Designing a helical minibinder against an archaeal AsnC/Lrp ligand-binding domain

The chemical problem at this site is how to cover a β-sheet face where aromatic and aliphatic side chains lie right beside charged ones, with loops exposing backbone groups along the edge. A binder has to bury the greasy surface without stranding polar groups away from water. The target is an archaeal protein annotated as a transcription regulator AsnC/Lrp ligand binding domain-containing protein. Every structure and outcome discussed here is a computational prediction, and none has been measured.

Target sequence: METAYVLVKSEMAHEMEVMSDILKIDAVKEARGTFGLYDIFVKVEAKTSKEVEDTITKQIRQIKNVISTTTLSVIPEQDKD

Starting binder, 72 residues: SPFFEKLLRKGFRLIVRDGKKNYRKIMRFLKRMRREYIREAKTASPEVARFLREGVSIYAALEWINEDLHNQ

Co-folded model of the target and the binder:
């Protein structure tokens, strides 16, 4: 499983709409509302890095009232065998 | 802000690299930094307080990520 964290900035006063839309996405395993520089912290988990990337680019970033995203990708350690 | 984005990315790389070995030490550092930013924002000018609150959100994100990766 591949994991990325996505920090989302939404249009003012639209944070709940954006949260609702994010939570509908299957690959989103957790989303947490916050304040400050970002409005929503999102955990994305999928089988492949391409599926994670597609979730971010084709679904999360396409949500109405998303201003911007910052993606933090986790690179799994390779087996030594 | 470019400053806080860079801080976030550097903190994330530290968590990925060292978070399993040094979980409690990293968590203590992140919480201390967040608390210091909160404390300083209480007596700062409105503009400086806004900047410091952005820092609070960055350390909060890193705390959440460190905990999430540790519990997997």
């Amino acid at each position: 499983m591949e994991t990325a964290y996505v920090l989302v900035k939404s249009e003012m006063a639209h944070e709940m709409e954006v949260m609702s839309d994010i939570l509908k996405i299957d690959a989103v395993k957790e989303a947490r509302g916050t304040f400050g520089l970002y409005d929503i912290f999102v955990k994305v988990e999928a089988k492949t890095s391409k599926e994670v990337e597609d979730t971010i680019t084709k679904q999360i970033r396409q949500i109405k009232n998303v201003i911007s995203t910052t993606t933090l990708s986790v690179i799994p350690e390779q087996d030594k065998d | 802000s470019p400053f806080f984005e860079k801080l976030l990315r550097k903190g994330f790389r530290l968590i990925v690299r060292d978070g399993k070995k040094n979980y409690r030490k990293i968590m203590r550092f992140l919480k201390r930094m967040r608390r210091e930013y909160i404390r300083e924002a209480k007596t700062a000018s409105p503009e400086v307080a806004r900047f410091l609150r952005e820092g609070v959100s960055i350390y909060a994100a890193l705390e959440w990520i460190n905990e999430d990766l540790h519990n997997q």

The binder meets the target with two helices. Helix 1 places Leu8 and Phe12 around target Leu72, while helix 2 runs from the target loop at Gly36 and Leu37, across Phe41, to Tyr5, Glu30 and Lys43. Each candidate is made from, and compared with, the best design so far, called the parent. Replacements are always in the binder.

(1) Ile65→Tyr is predicted to be strongly deleterious. In the parent, this helix 2 isoleucine rests against the ring of target Tyr5. With tyrosine in its place the binder cannot be positioned reliably, so there are no new contacts to read. A reasonable inference is that a long, rigid ring with a polar tip does not fit where a compact aliphatic group does.

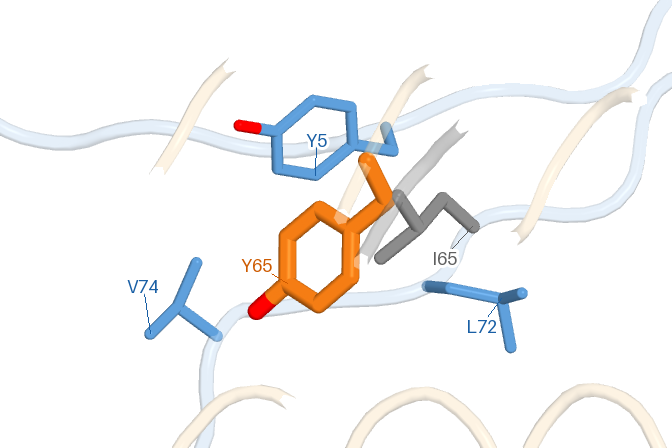
Ile65→Tyr beside target Tyr5, Leu72 and Val74, with the old side chain in gray, the new one in orange and target residues in blue. Each close-up shows one of several predicted models, with close polar atoms joined by dashes; the text follows the consensus of the predictions, so the two can differ.

(2) Phe12→Arg/Ser57→Lys underperforms badly in silico. Binder Phe12 normally covers target Tyr5, Leu72, Ser73 and Val74, and Ser57 on helix 2 sits against target Gly36. The candidate has no dependable binding mode. Putting a charge on a largely nonpolar patch could explain that, as could crowding the loop with lysine, and the two effects cannot be separated.

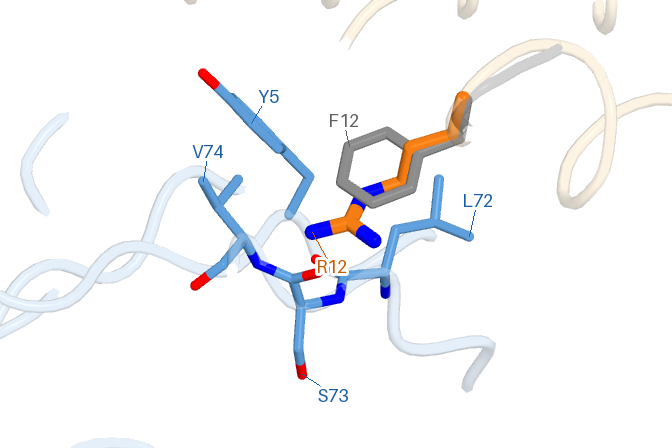
Phe12→Arg laid onto the parent's pose, with target Tyr5, Leu72, Ser73 and Val74.

(3) With Asp68→Leu, the candidate falls far below the parent in silico. Asp68, late in helix 2, hydrogen bonds to target Tyr5 and forms a salt bridge with target Lys43, although it also lies near the like-charged target Glu30. Leucine only grazes Tyr5 and Glu30. Binder Leu8 also loses target Tyr38, and binder Trp64 loses its hydrogen bond to Glu30. The aspartate's polar partnerships seem to be worth much more than any repulsion costs.

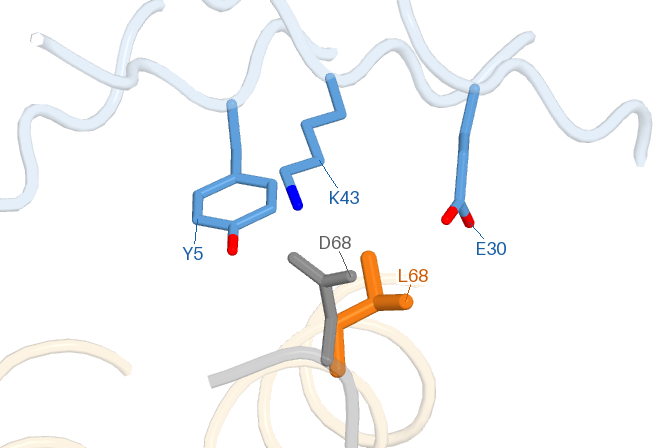
Asp68→Leu with target Tyr5, Glu30 and Lys43.

(4) Glu5→Lys/Leu8→His, both in helix 1, is predicted to be highly deleterious. Binder Glu5 merely brushes target Thr70, whereas Leu8 nestles among target Leu7, Tyr38 and Leu72. No trustworthy complex emerges for the candidate. A polar imidazole in that hydrophobic cluster is the likelier culprit, though the charge reversal may contribute.

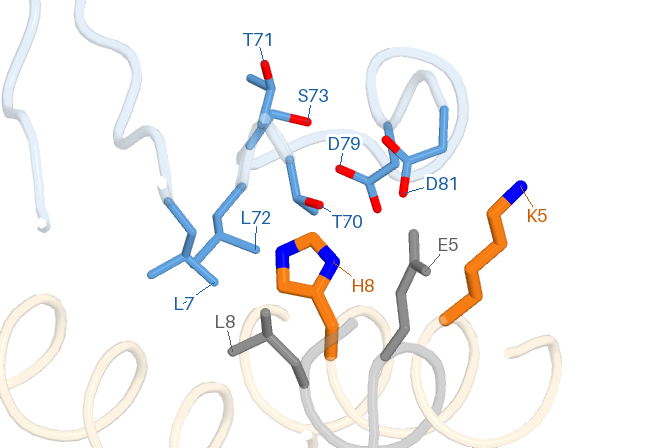
Glu5→Lys/Leu8→His with target residues including Leu7, Thr70, Thr71 and Leu72.

(5) For Phe12→Tyr/Trp64→Asp, the predicted effect is severely deleterious. Binder Trp64 on helix 2 spreads over target Tyr5, Glu30, Arg32, Phe41, Val42 and Lys43, and donates a hydrogen bond to Glu30. Aspartate would give up most of that coverage and bring a negative charge toward the glutamate, while Tyr12 adds a hydroxyl at the helix 1 patch. The candidate's placement is too uncertain to show which matters more.

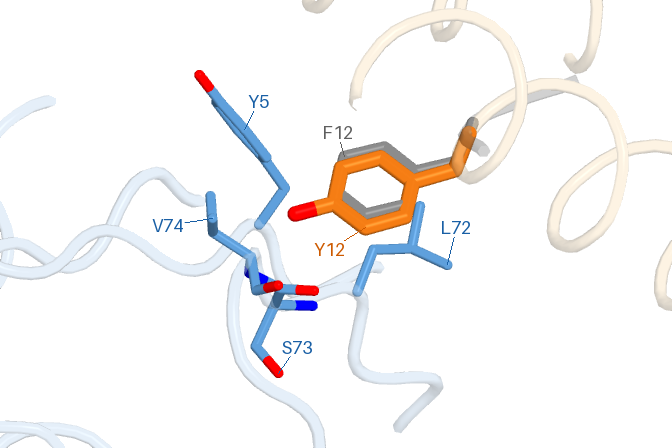
Phe12→Tyr with target Tyr5, Leu72, Ser73 and Val74.

(6) Asp68→Ile underperforms by a wide margin in silico, and the binder no longer settles convincingly on the target. Like leucine, isoleucine can neither hydrogen bond to target Tyr5 nor pair with target Lys43. Two differently shaped hydrocarbons faring so poorly suggests that the missing carboxylate is the problem.

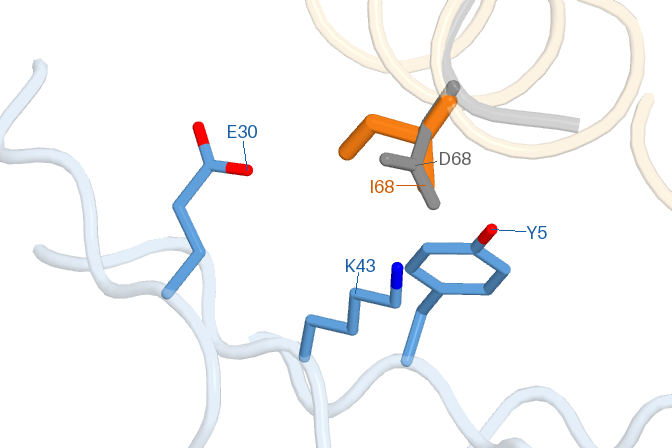
Asp68→Ile laid onto the parent's pose, with target Tyr5, Glu30 and Lys43.

(7) Phe4→Tyr is predicted to be neutral. Near the start of helix 1, Phe4 has no persistent target contact in this parent, and tyrosine just skims target Leu37. The added hydroxyl probably stays in water, gaining and costing little. The parent keeps phenylalanine.

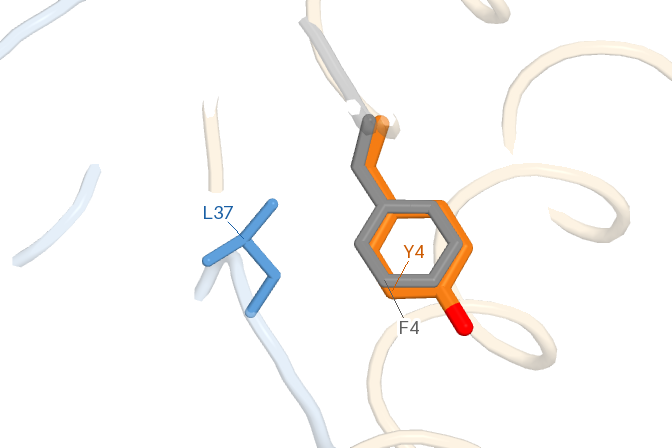
Phe4→Tyr with target Leu37.

(8) Ile65→Met underperforms the parent in silico, though less severely than tyrosine at the same position. Methionine keeps the contact with target Tyr5 and also reaches target Leu72, so the contacts alone do not explain the loss. Ordering a flexible side chain may cost more than the extra reach returns. Both replacements are consistent with a preference for compact isoleucine.

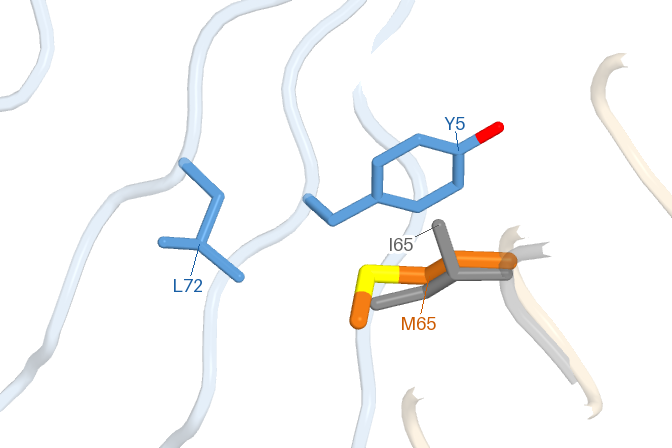
Ile65→Met with target Tyr5 and Leu72.

(9) Leu8→Ile/Asp68→Leu comes out as strongly deleterious in the prediction. Binder Ile8 retains target Leu7 and Leu72 but misses Tyr38. Leu68 leans on target Tyr5 without the aspartate's hydrogen bond or salt bridge, and binder Trp64 loses target Tyr5, Lys43 and its hydrogen bond to Glu30. Since Asp68→Leu is very damaging alone, this says little about isoleucine at position 8.

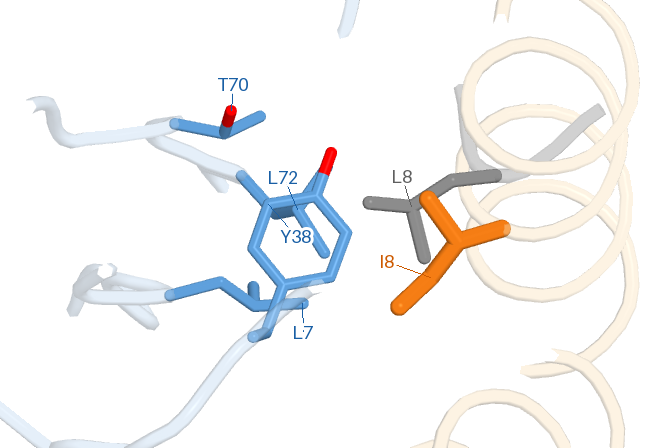
Leu8→Ile with target Leu7, Tyr38, Thr70 and Leu72.

(10) The Phe12→Gln/Trp64→Glu candidate greatly underperforms in silico and yields no credible docked arrangement. It removes an aromatic group from each helix, one covering the region around target Leu72 and the other spanning target Arg32 and Phe41. Lost burial is a plausible cause, perhaps with repulsion from target Glu30. Neither position is isolated, so their individual importance remains an inference.

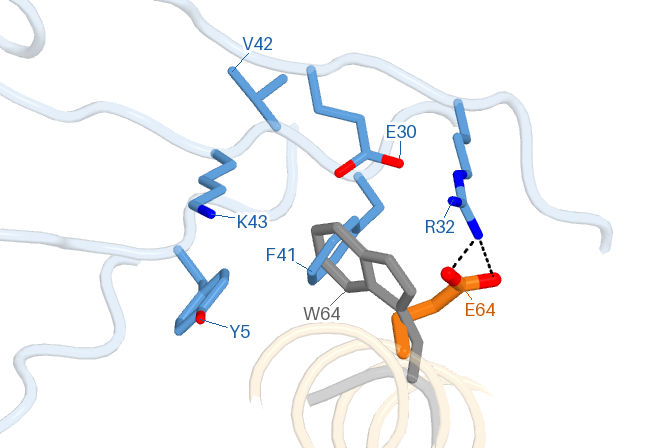
Trp64→Glu with target Tyr5, Glu30, Arg32, Phe41, Val42 and Lys43.

(11) Ala61→Leu is predicted to be beneficial, and this candidate becomes the parent. On helix 2, alanine reaches only target Phe41, while leucine engages target Leu7, Tyr38 and Phe41, apparently filling spare hydrophobic space. Its neighbors adjust: binder Ser57 gains target Phe35, and binder Ile65 gains Phe41. In exchange, binder Ile58 loses Tyr38, and binder Trp64 loses target Tyr5 and its hydrogen bond to Glu30. That bond therefore looks dispensable in this setting.

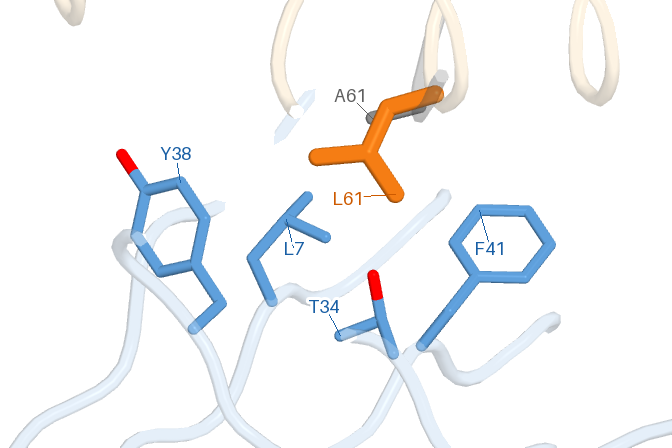
Ala61→Leu with target Leu7, Thr34, Tyr38 and Phe41.

(12) Glu54→Asn outperforms the new parent in silico and is carried forward with Leu61. Both side chains at this helix 2 position lie against target Leu37, and a hydrogen bond from binder Gln72 to target Tyr5 disappears, so the immediate contacts do not explain the gain. A shorter, neutral amide may be easier to accommodate beside a nonpolar loop residue than a carboxylate is.

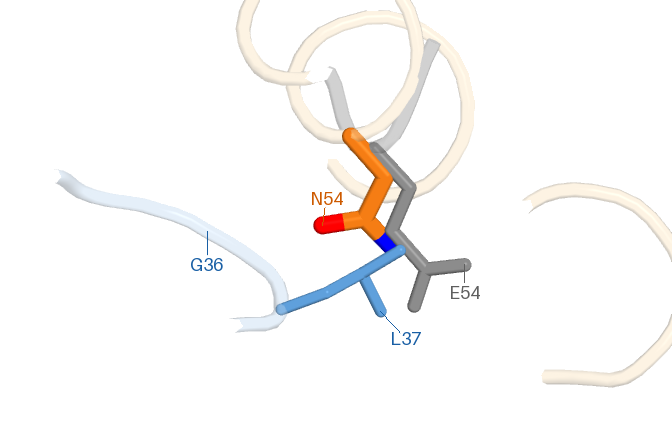
Glu54→Asn with target Gly36 and Leu37.

(13) Ile58→Glu has a large deleterious effect in the prediction. In the current parent, this helix 2 isoleucine presses against target Leu37. Glutamate makes only glancing contact with target Leu37 and Tyr38, and binder Leu8 loses Tyr38, although binder Trp64 picks up target Glu30. The likely trouble is exchanging a hydrophobic contact for a charge that has no partner there.

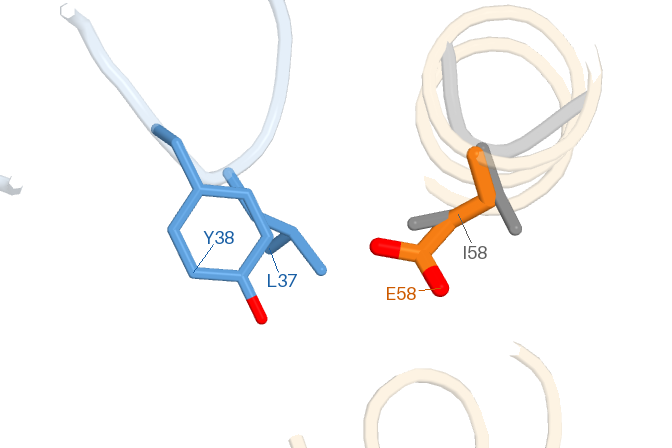
Ile58→Glu with target Leu37 and Tyr38.

(14) Arg9→His performs on a par with the parent in silico and is not retained. The helix 1 arginine hydrogen bonds to the backbone of target Thr71, whereas histidine lies against target Leu72. One interaction seems to compensate for the other, which suggests some freedom at this position.

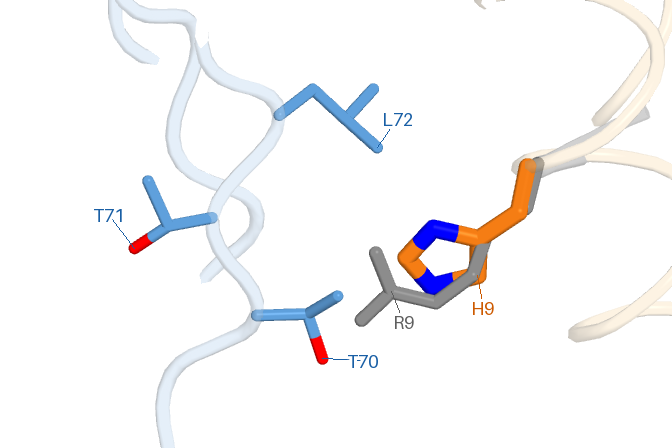
Arg9→His with target Thr70, Thr71 and Leu72.

(15) For Pro46→Gly, the predicted effect is neutral. The position is early in helix 2, and neither residue keeps up any contact with the target. Glycine makes a backbone more flexible, but this seems not to register at the interface. Proline stays.

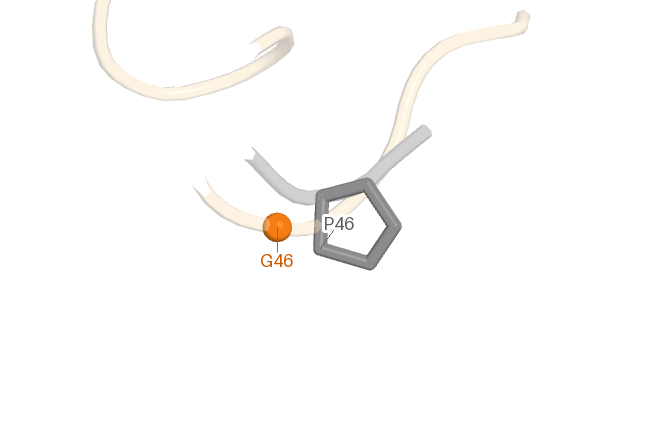
Pro46→Gly, with no target residue near enough to be drawn.

(16) Leu61→Ile/Asn66→Ala outperforms the parent in silico and takes its place. Binder Ile61 contacts target Leu7 and Phe41, just as Leu61 does in the parent, and position 66, also on helix 2, has no lasting target contact either way. The contacts thus leave the gain unexplained. The β-branched isomer may fit more snugly, or alanine may stabilize the helix better than asparagine, but neither replacement can take the credit alone.

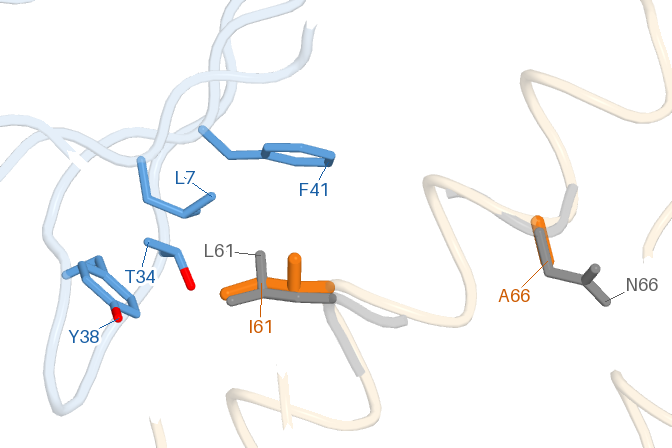
Leu61→Ile/Asn66→Ala with target Leu7, Thr34, Tyr38 and Phe41.

(17) Ser1→Arg/Ser57→Lys is predicted to be strongly deleterious. At the binder's N terminus, arginine gives up serine's contact with target Leu37. Lys57 preserves the packing and backbone hydrogen bond with target Phe35 but loses serine's hydrogen bond to target Thr34. Binder Asn54 also loses a hydrogen bond to the Leu37 backbone, and binder Val56 leaves Phe35. New contacts from binder Glu5, Ile58 and Leu69, to target Thr70, Leu37 and Val74 respectively, do not compensate. Lysine may disturb the close fit at the loop, which would agree with candidate 2, but it is never tested alone.

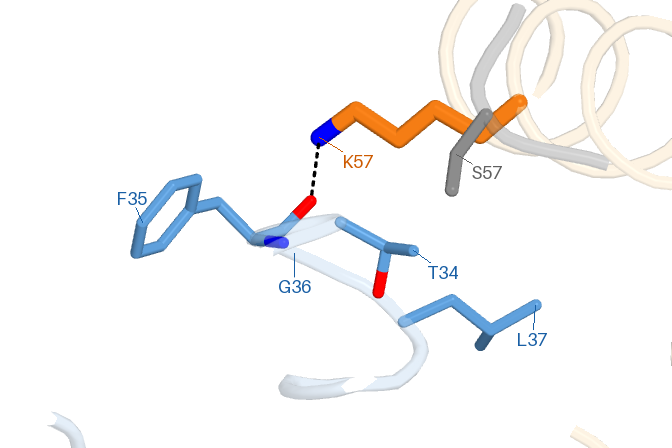
Ser57→Lys with target Thr34, Phe35, Gly36 and Leu37.

The best design overall is candidate 16, which differs from the start by Glu54→Asn/Ala61→Ile/Asn66→Ala. It far outperforms the starting binder in silico, and its interface is predicted with confidence.

Final sequence: SPFFEKLLRKGFRLIVRDGKKNYRKIMRFLKRMRREYIREAKTASPEVARFLRNGVSIYAILEWIAEDLHNQ

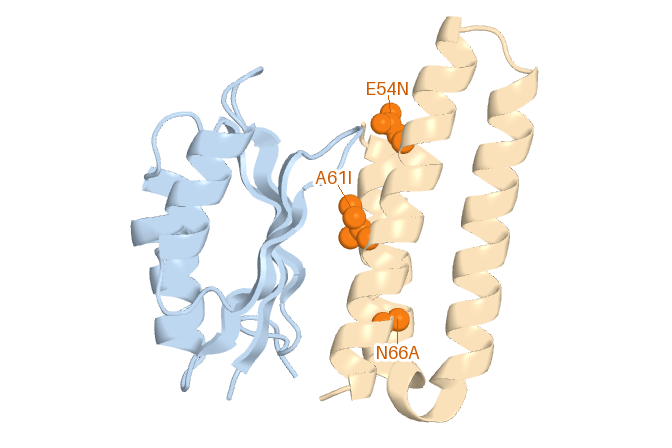
The whole final complex, with the target in pale blue, the binder in pale orange and side chains that differ from the start as orange spheres.

Against this target, the predictions favor a well-fitted hydrophobic center with specific polar contacts at its ends. On helix 1, that means Leu8 against target Leu7, Tyr38 and Leu72, and Phe12 over target Tyr5 and Leu72 to Val74. On helix 2, it means an aliphatic residue larger than alanine at position 61 for target Leu7 and Phe41, Trp64 across target Arg32 and Phe41, compact Ile65 against target Tyr5, and a nonpolar residue at 58. The case for Leu8, Phe12 and Trp64 rests on their contacts and on paired replacements.

At one end, the predictions favor binder Asp68, partnered with target Tyr5 and Lys43. At the other, they favor small, neutral hydrogen-bonding residues, Asn54 and probably Ser57, along the target loop from Thr34 to Leu37. Binder positions 4, 9 and 46 tolerate the replacements tried. The models argue against adding charge over the hydrophobic patches or against that loop, lengthening the side chain at 65, and trading the carboxylate at 68 for a hydrocarbon.